Minibinder design against a DUF4412 domain-containing protein

The binder covered a broad surface of a DUF4412 domain-containing protein from Chitinophagaceae. Strands carrying aliphatic and aromatic side chains formed the middle of the site, bordered by polar loops and short helices. The starting design, a helical protein of 92 residues, met this surface mainly through its third helix, with further contacts from its first and fourth helices and a loop.

Target sequence: MKIRSLILLTLLPAAINAYAQKPFTEGTITYKVKVEAAGKKVSEGTYTFIIKGGQVRKELQMSNGYNYALLMNCNSNTIYSLQNHNGKKYAIQLNMDEMRDRQQKYTGATLKGEKNTGKIIAGITAFKGDLAYTDGSHLEIYFTPEWYPDKQLTYERFPGATFLPLAFTYIEDDSHTMYMEAETVSVAPVENAVFRVPNEYKIITNAEYKQLSR

Starting binder: MLDFDFKDLDVDDPQRLFWMILKLYAKAFEAGESFDEVDDIVDEIYKKANEENRAILLLMLKFNYAYEDDLDEEEEKYFKELSKKLSEFAKK

A model of the two together, with the target as the first chain:
């Protein structure tokens, strides 16, 4: 009786919070990627977003073999772009402040017209909304309010989000549209090795990398 | 004067295509030349690329943070023009 009453009391404060959001500070989100041109699928792949504390790995893997990865560490203020250049692998040291500056145009966005769709994405009940950016542009987004991402580490287009993106258009221009839809969302522990530059990559500065292109 | 052999356009590697295009524009810019000849070469490269590789070239343009980082004023003008041309080219 005491144990059951104590458990009930500890659960009541959590139930009072209308959105008992969970921080997404360690885990993995895998998005299916589809690229369309003229309404026709021309490419597909996977975008993987891996987080542990102040560490992020962003990884794009396309079906034709193209890959891209970004390693970020907010604790040491370091960032590496993992690139292939003429068959050689480089880890290019970038400036974290300049990366954050490129994302500033997405700050101050407001989410409007939220609706529980009943649609299931990655095993999660999806809400749908319209994300209005300060430049007047809009983005239709499927999301869950159950999670909120680490404020230090943001999705490129969603700085300061109080929700977890599940499906959205990542790139849209006159000729191509890149869609993302979550396939899995996992809060399983992440190995620290995921955030290290692989041994086959030569670490160089951005200036050295630009000299390779000249 | 650009030294480019169209016989070498059989490129299945979109990263090679991207860097080749950047190098062509960089050479014309450093020589103080218009981009007209490079535009013609890039049109032929893009025309030979399949639809998936064309899409990947656009993705590389959008994700090439390394090349955009630490630009001086002159490099910023050059990269802005290059990005604009590649985006216009991609609409073909």
């Amino acid at each position: 009786m005491k144990i059951r009453s104590l458990i009930l009391l500890t659960l009541l404060p959590a139930a009072i919070n209308a959105y008992a959001q969970k921080p997404f500070t360690e885990g993995t989100i895998t998005y299916k990627v589809k690229v369309e041109a003229a309404g026709k699928k021309v490419s597909e792949g996977t975008y993987t977003f891996i987080i542990k504390g102040g560490q992020v790995r962003k990884e794009l893997q396309m079906s034709n073999g193209y890959n891209y990865a970004l390693l970020m560490n907010c604790n040491s203020n370091t960032i590496y772009s993992l690139q292939n250049h003429n068959g050689k692998k480089y880890a290019i040291q970038l400036n974290m402040d300049e990366m954050r500056d490129r994302q500033q145009k997405y700050t101050g966005a407001t989410l409007k017209g939220e609706k529980n769709t009943g649609k299931i994405i990655a095993g999660i009940t999806a809400f749908k909304g319209d994300l209005a950016y300060t430049d007047g542009s809009h983005l239709e987004i499927y999301f869950t309010p159950e999670w909120y991402p680490d404020k230090q580490l943001t999705y490129e287009r969603f700085p300061g989000a109080t929700f977890l993106p599940l499906a959205f258009t990542y790139i849209e221009d006159d000729s191509h549209t890149m869609y993302m839809e979550a396939e899995t969302v996992s809060v399983a522990p992440v190995e620290n090795a995921v955030f290290r530059v692989p041994n086959e990559y030569k670490i160089i500065t951005n200036a050295e990398y630009k000299q390779l292109s000249r | 004067m650009l030294d480019f052999d169209f016989k070498d356009l059989d490129v299945d590697d979109p990263q090679r295509l991207f860097w080749m295009i950047l190098k062509l524009y960089a050479k014309a810019f450093e020589a103080g030349e218009s981009f007209d000849e490079v535009d013609d070469i890039v049109d032929e490269i893009y025309k030979k690329a399949n639809e998936e590789n064309r899409a990947i070239l656009l993705l590389m343009l959008k994700f090439n943070y390394a090349y955009e980082d630490d630009l001086d004023e002159e490099e910023e003008k050059y990269f802005k023009e290059l990005s604009k041309k590649l985006s216009e080219f991609a609409k073909k």

All structures and binding effects described here were computed, and none was measured. Edits always refer to the binder, and each variant was built on and compared with the baseline, the best design up to that point.

1. M60K+Y65D weakened predicted binding. Binder M60 had rested against target Y66, while binder Y65 lay against target Y68, M99 and R102 and hydrogen-bonded to E156. The variant could not be placed reliably on the target. Putting charges in place of two largely nonpolar side chains may have been costly, though their effects were not separated.

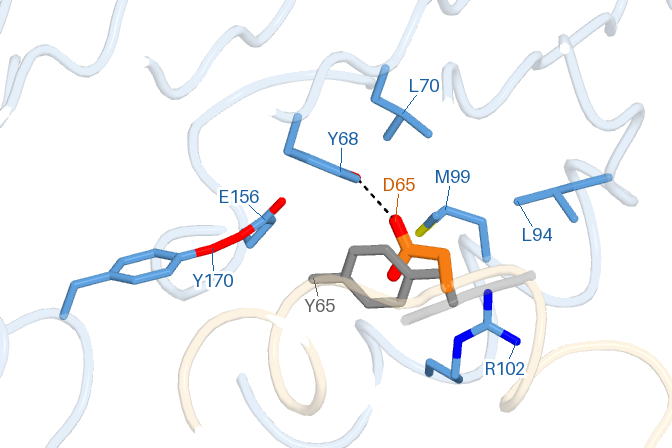
Y65D near target Y68, M99, R102 and E156, with the old side chain in gray, the new one in orange and target residues in blue. Throughout, dashed lines are the polar contacts of just the one model drawn; the text follows the consensus of the predictions, so the two can differ.

2. With A55T+L59Q, predicted binding was much weaker. Binder L59 had nestled against target M62 and M178, and binder A55 had only grazed target V35, V42 and H176. No dependable model of the complex emerged. Both edits brought polar groups to a mostly hydrophobic patch, which probably offered them few hydrogen-bond partners.

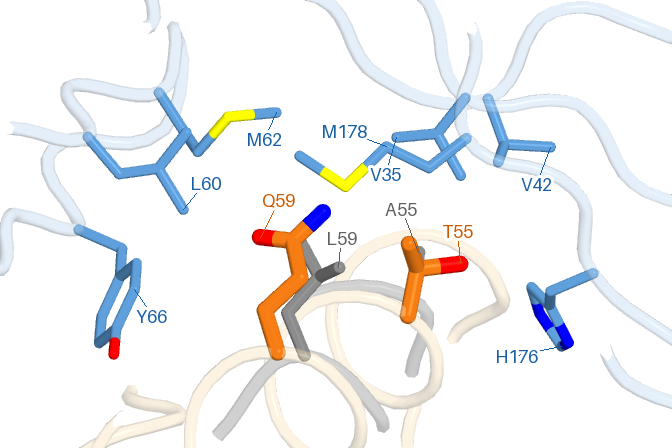
L59Q and A55T with target V35, V42, M62, H176 and M178.

3. K23R+L59M gave weaker predicted binding, and the binder's position was again uncertain. Binder K23 had been only marginally in touch with target S213 and R214. Methionine kept position 59 hydrophobic, so if that edit was responsible, leucine's branched shape may have mattered as well as its nonpolar character.

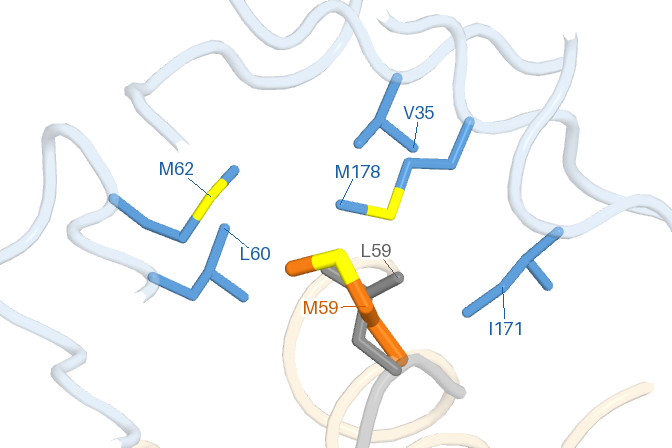
L59M among target V35, L60, M62, I171 and M178.

4. K23D+I56F left predicted binding about the same. Binder D23 formed hydrogen bonds to target H85 and N86. Binder I56 had touched target M62, N64 and Y66, whereas the bulkier phenylalanine kept only Y66. Elsewhere, binder P14 gained contact with target N64 and Y66, and binder F63 lost target I171 and M178. Gains and losses may have cancelled, and the starting design remained the baseline.

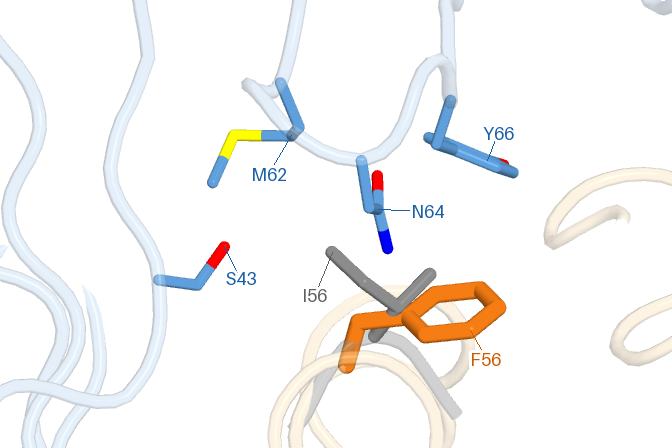
I56F beside target S43, M62, N64 and Y66.

5. Predicted binding was far weaker with Y67R+E68R. In the binder's loop, Y67 had leaned on target K210 and E68 had brushed target R102. The variant had no trustworthy placement, but adding arginines and removing an acid beside these positive target residues could have caused repulsion.

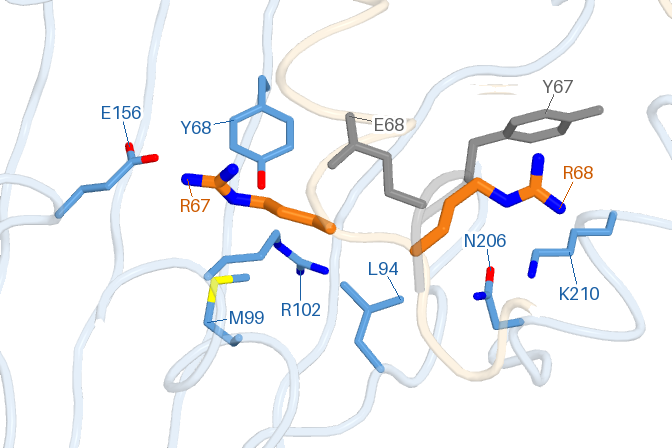
Y67R and E68R near target R102, E156, N206 and K210, with the variant laid onto the earlier design's pose.

6. Y46F+F63L strengthened predicted binding. Binder position 46 made no consistent target contact with either side chain. Binder F63 had touched target L60, Y68, Y170, I171 and M178, and the smaller leucine retained just Y68 and I171. Its neighbours rearranged: binder Y65 lost its packing, binder Y67 took up contact with target M99 and a hydrogen bond to E156, and binder K62 reached target D173. Leucine may have let the helix settle differently, although an effect of Y46F on the fold could not be excluded. Both edits entered the baseline.

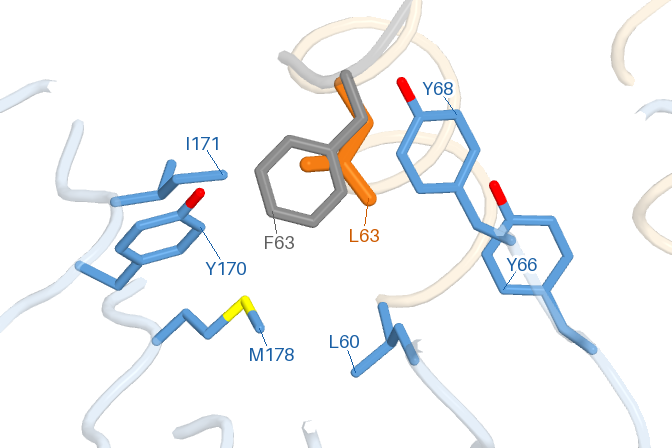
F63L with target L60, Y68, Y170, I171 and M178.

7. L58F+E68M made predicted binding stronger. Binder L58 had lain against target H176 alone, while the broader phenylalanine ring also covered V35, I171 and D173. Binder M68 kept a backbone hydrogen bond to target R102 but gave up the glutamate's salt bridge to K210, which paired with binder E75 instead. Fuller packing at position 58 plausibly helped, despite the loss of some hydrogen bonds elsewhere. Both edits were carried forward.

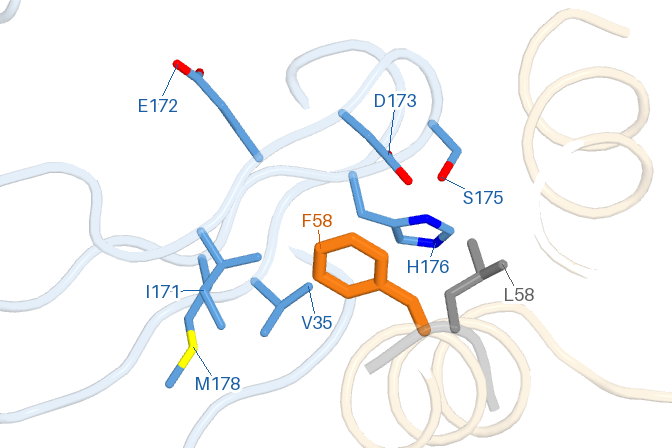
L58F with target V35, I171, E172, D173 and H176.

8. A66E+S87N produced much stronger predicted binding. Binder position 66 only skimmed target R102, before and after. Binder S87 had scarcely reached the target loop at D174 and S175, but asparagine hydrogen-bonded to D173 and S175, including the S175 backbone. An amide can both donate and accept hydrogen bonds, which probably suited this polar loop, though the edit was not tried alone. Binder F58 also gained target E172, while salt bridges from binder K62 and K91 to target D173 and D174 disappeared. This variant became the baseline.

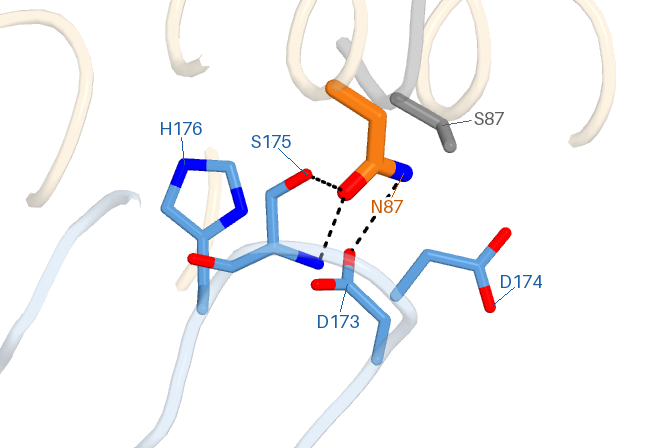
S87N beside target D173, D174, S175 and H176.

9. With N64Y+L71F, predicted binding became far weaker. Binder N64 had hydrogen-bonded to target Q83. The much larger tyrosine lost that bond and made only glancing contact with target N206, Y209 and K210. Binder position 71 went from no regular contact to a faint one with target R102. Binder N87 also lost its bond to target D173, suggesting that the disturbance spread across the interface.

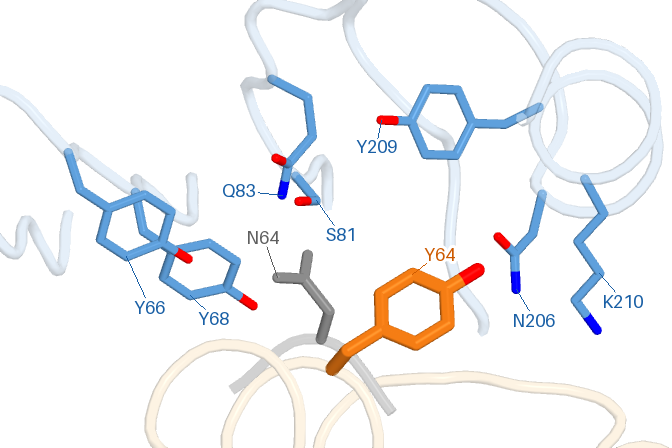
N64Y near target Q83, N206, Y209 and K210.

10. D69A+N87R sharply weakened predicted binding. Binder D69 had sat near the like charge of target E98 and made a backbone hydrogen bond to R102. Alanine removed the repulsion and touched E98, but the bond was gone. Binder R87 rested against target D174 without asparagine's hydrogen bonds, and binder F58 lost target V35 and E172. These losses apparently outweighed any electrostatic relief.

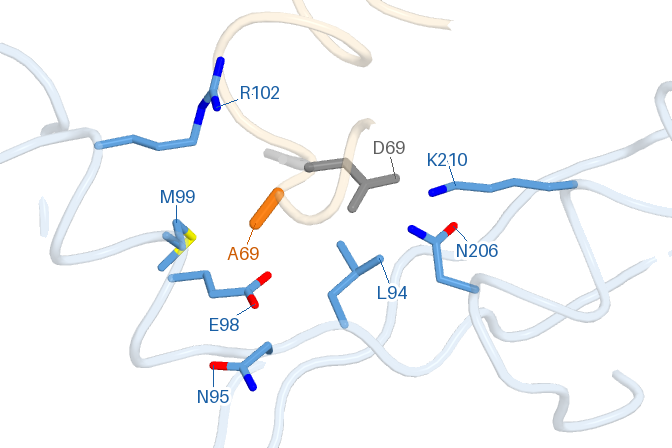
D69A near target E98, R102, N206 and K210.

11. P14A+M60H led to much weaker predicted binding. Binder P14 had been at the fringe of target N64, and alanine made no lasting contact. Binder H60 stayed against target Y66, as methionine had, and added a hydrogen bond to it. However, binder E52 lost its contacts with target S43 and S63. Together with variant 1, this hinted that position 60 preferred a nonpolar side chain, though removing the proline could also have mattered.

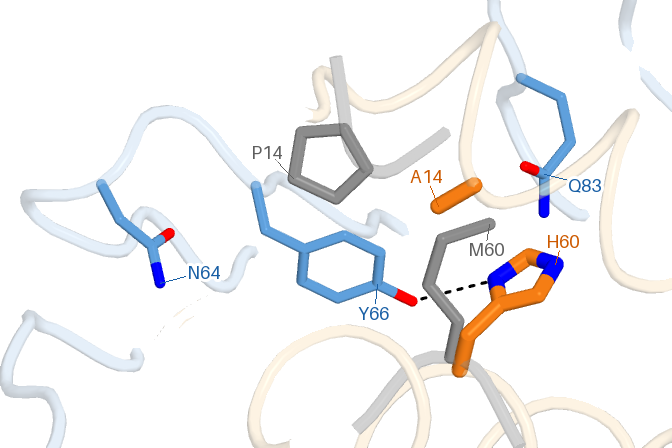
M60H and P14A with target N64, Y66 and Q83.

12. Predicted binding was weaker for E30D+I56L. Binder D30 formed a salt bridge with target R214, which the glutamate had hardly reached, and binder L56 touched target M62, N64 and Y66 just as isoleucine had. Binder F58 lost target V35, but the contacts offered no clear explanation.

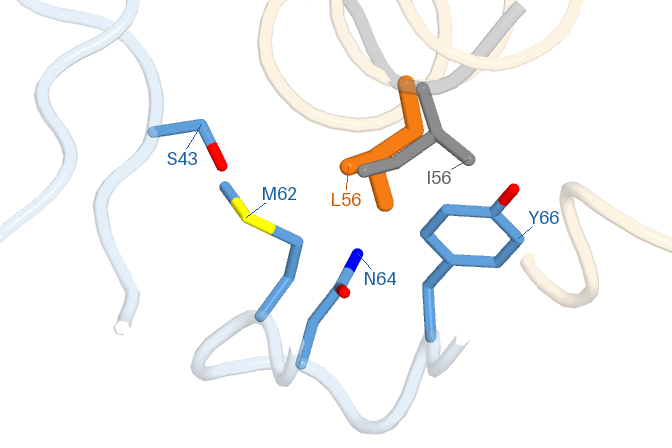
I56L beside target S43, M62, N64 and Y66.

13. S83E+K85I left predicted binding far weaker. Binder S83 had been barely within reach of target D173, and glutamate put a negative charge next to that acid. Binder position 85 had no persistent target contact in either form. Repulsion may have unsettled this region, since binder N87 lost its hydrogen bond to target D173 and binder F58 lost target V35 and E172.

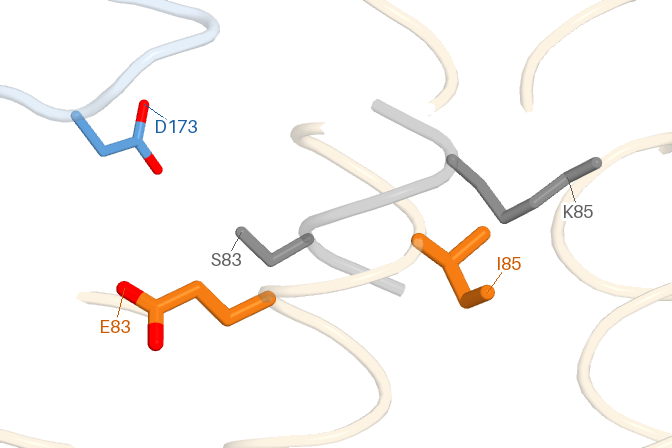
S83E and K85I with target D173.

14. F58H+N64A greatly weakened predicted binding. Binder F58 had spanned target V35, I171, E172, D173 and H176, but the smaller, more polar histidine kept only H176. Alanine at binder position 64 could not maintain the hydrogen bond to target Q83. The binder shifted on the target, and its L59 came away from target M62. Either edit could have removed an anchor.

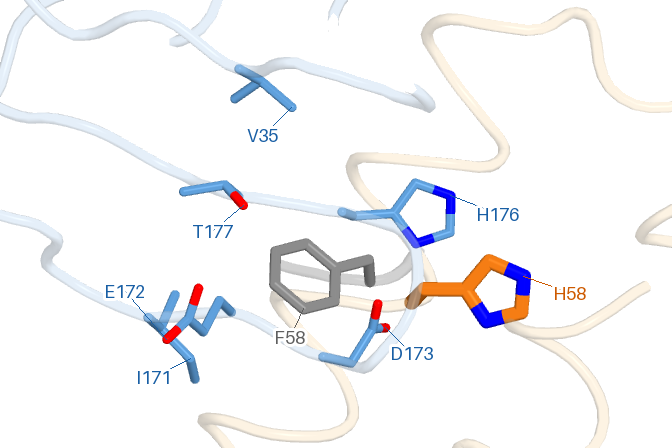
F58H with target V35, I171, E172, D173 and H176.

15. For F58T+N87K, predicted binding was much weaker. Binder T58 touched only target H176, presumably being too small to cover the patch. Binder K87 formed a salt bridge with target D174 but lost the hydrogen bonds to D173 and S175. As with arginine in variant 10, a long positive side chain seemed a poor substitute for the short amide, even beside an acidic loop.

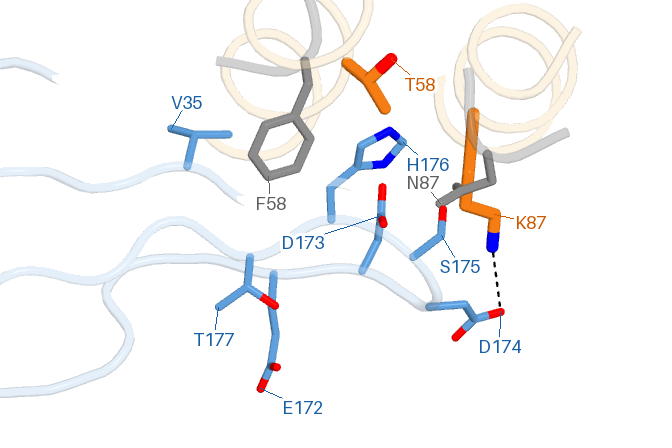
F58T and N87K with target V35, D173, D174, S175 and H176.

16. E30L+L63P made predicted binding far weaker. Binder E30 had only a tenuous contact with target R214, whereas binder L63 had sat against target Y68 and I171 and made a backbone hydrogen bond to Y68. The complex could not be modelled with confidence. Proline lacks a backbone NH and may have distorted the main binding helix.

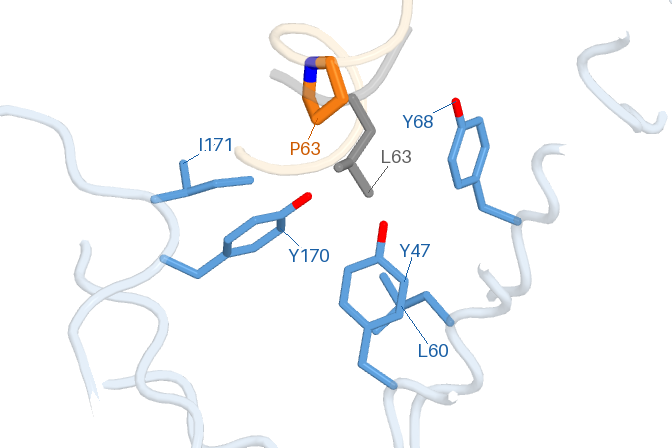
L63P near target L60, Y68, Y170 and I171.

The best design overall was variant 8, which carried Y46F+L58F+F63L+A66E+E68M+S87N. Its interface was modelled with confidence, and its predicted binding was much stronger than that of the starting design.

Final binder: MLDFDFKDLDVDDPQRLFWMILKLYAKAFEAGESFDEVDDIVDEIFKKANEENRAILFLMLKLNYEYMDDLDEEEEKYFKELSKKLNEFAKK

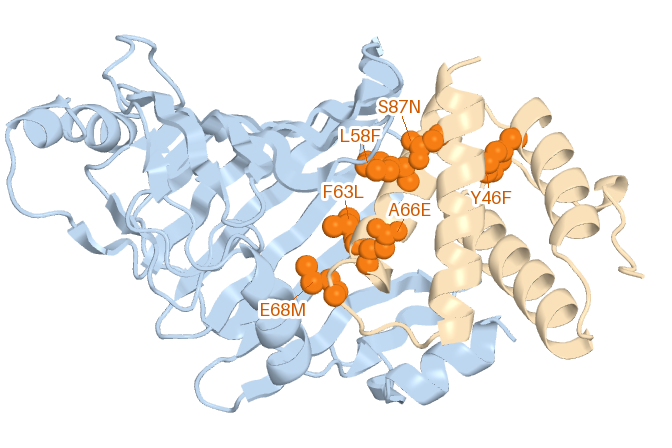
The final complex, with the target in pale blue, the binder in pale orange and side chains that differ from the start as orange spheres.

Because edits came in pairs, preferences at single positions remained inferences. The predictions favored a hydrophobic face on the binder's third helix: phenylalanine at 58 over target V35, I171 and H176, leucine at 59 against target M62 and M178, and leucine at 63 against target Y68 and I171. Binder I56 and M60 completed this face at target Y66.

Around that core, the predictions favored short, neutral hydrogen-bonding side chains, with binder N87 meeting target D173 and S175 and binder N64 meeting target Q83. The best design also kept binder W19 against target H85 and Y209, and salt bridges from binder E51 and E75 to target K40 and K210.

The predictions argued against small or polar residues at binder position 58, replacing L59, polar residues at 60, proline at 63, arginines at 67 and 68, an acid at 83 and long basic residues at 87. A new salt bridge or hydrogen bond did not by itself signal stronger predicted binding, particularly when existing contacts were lost.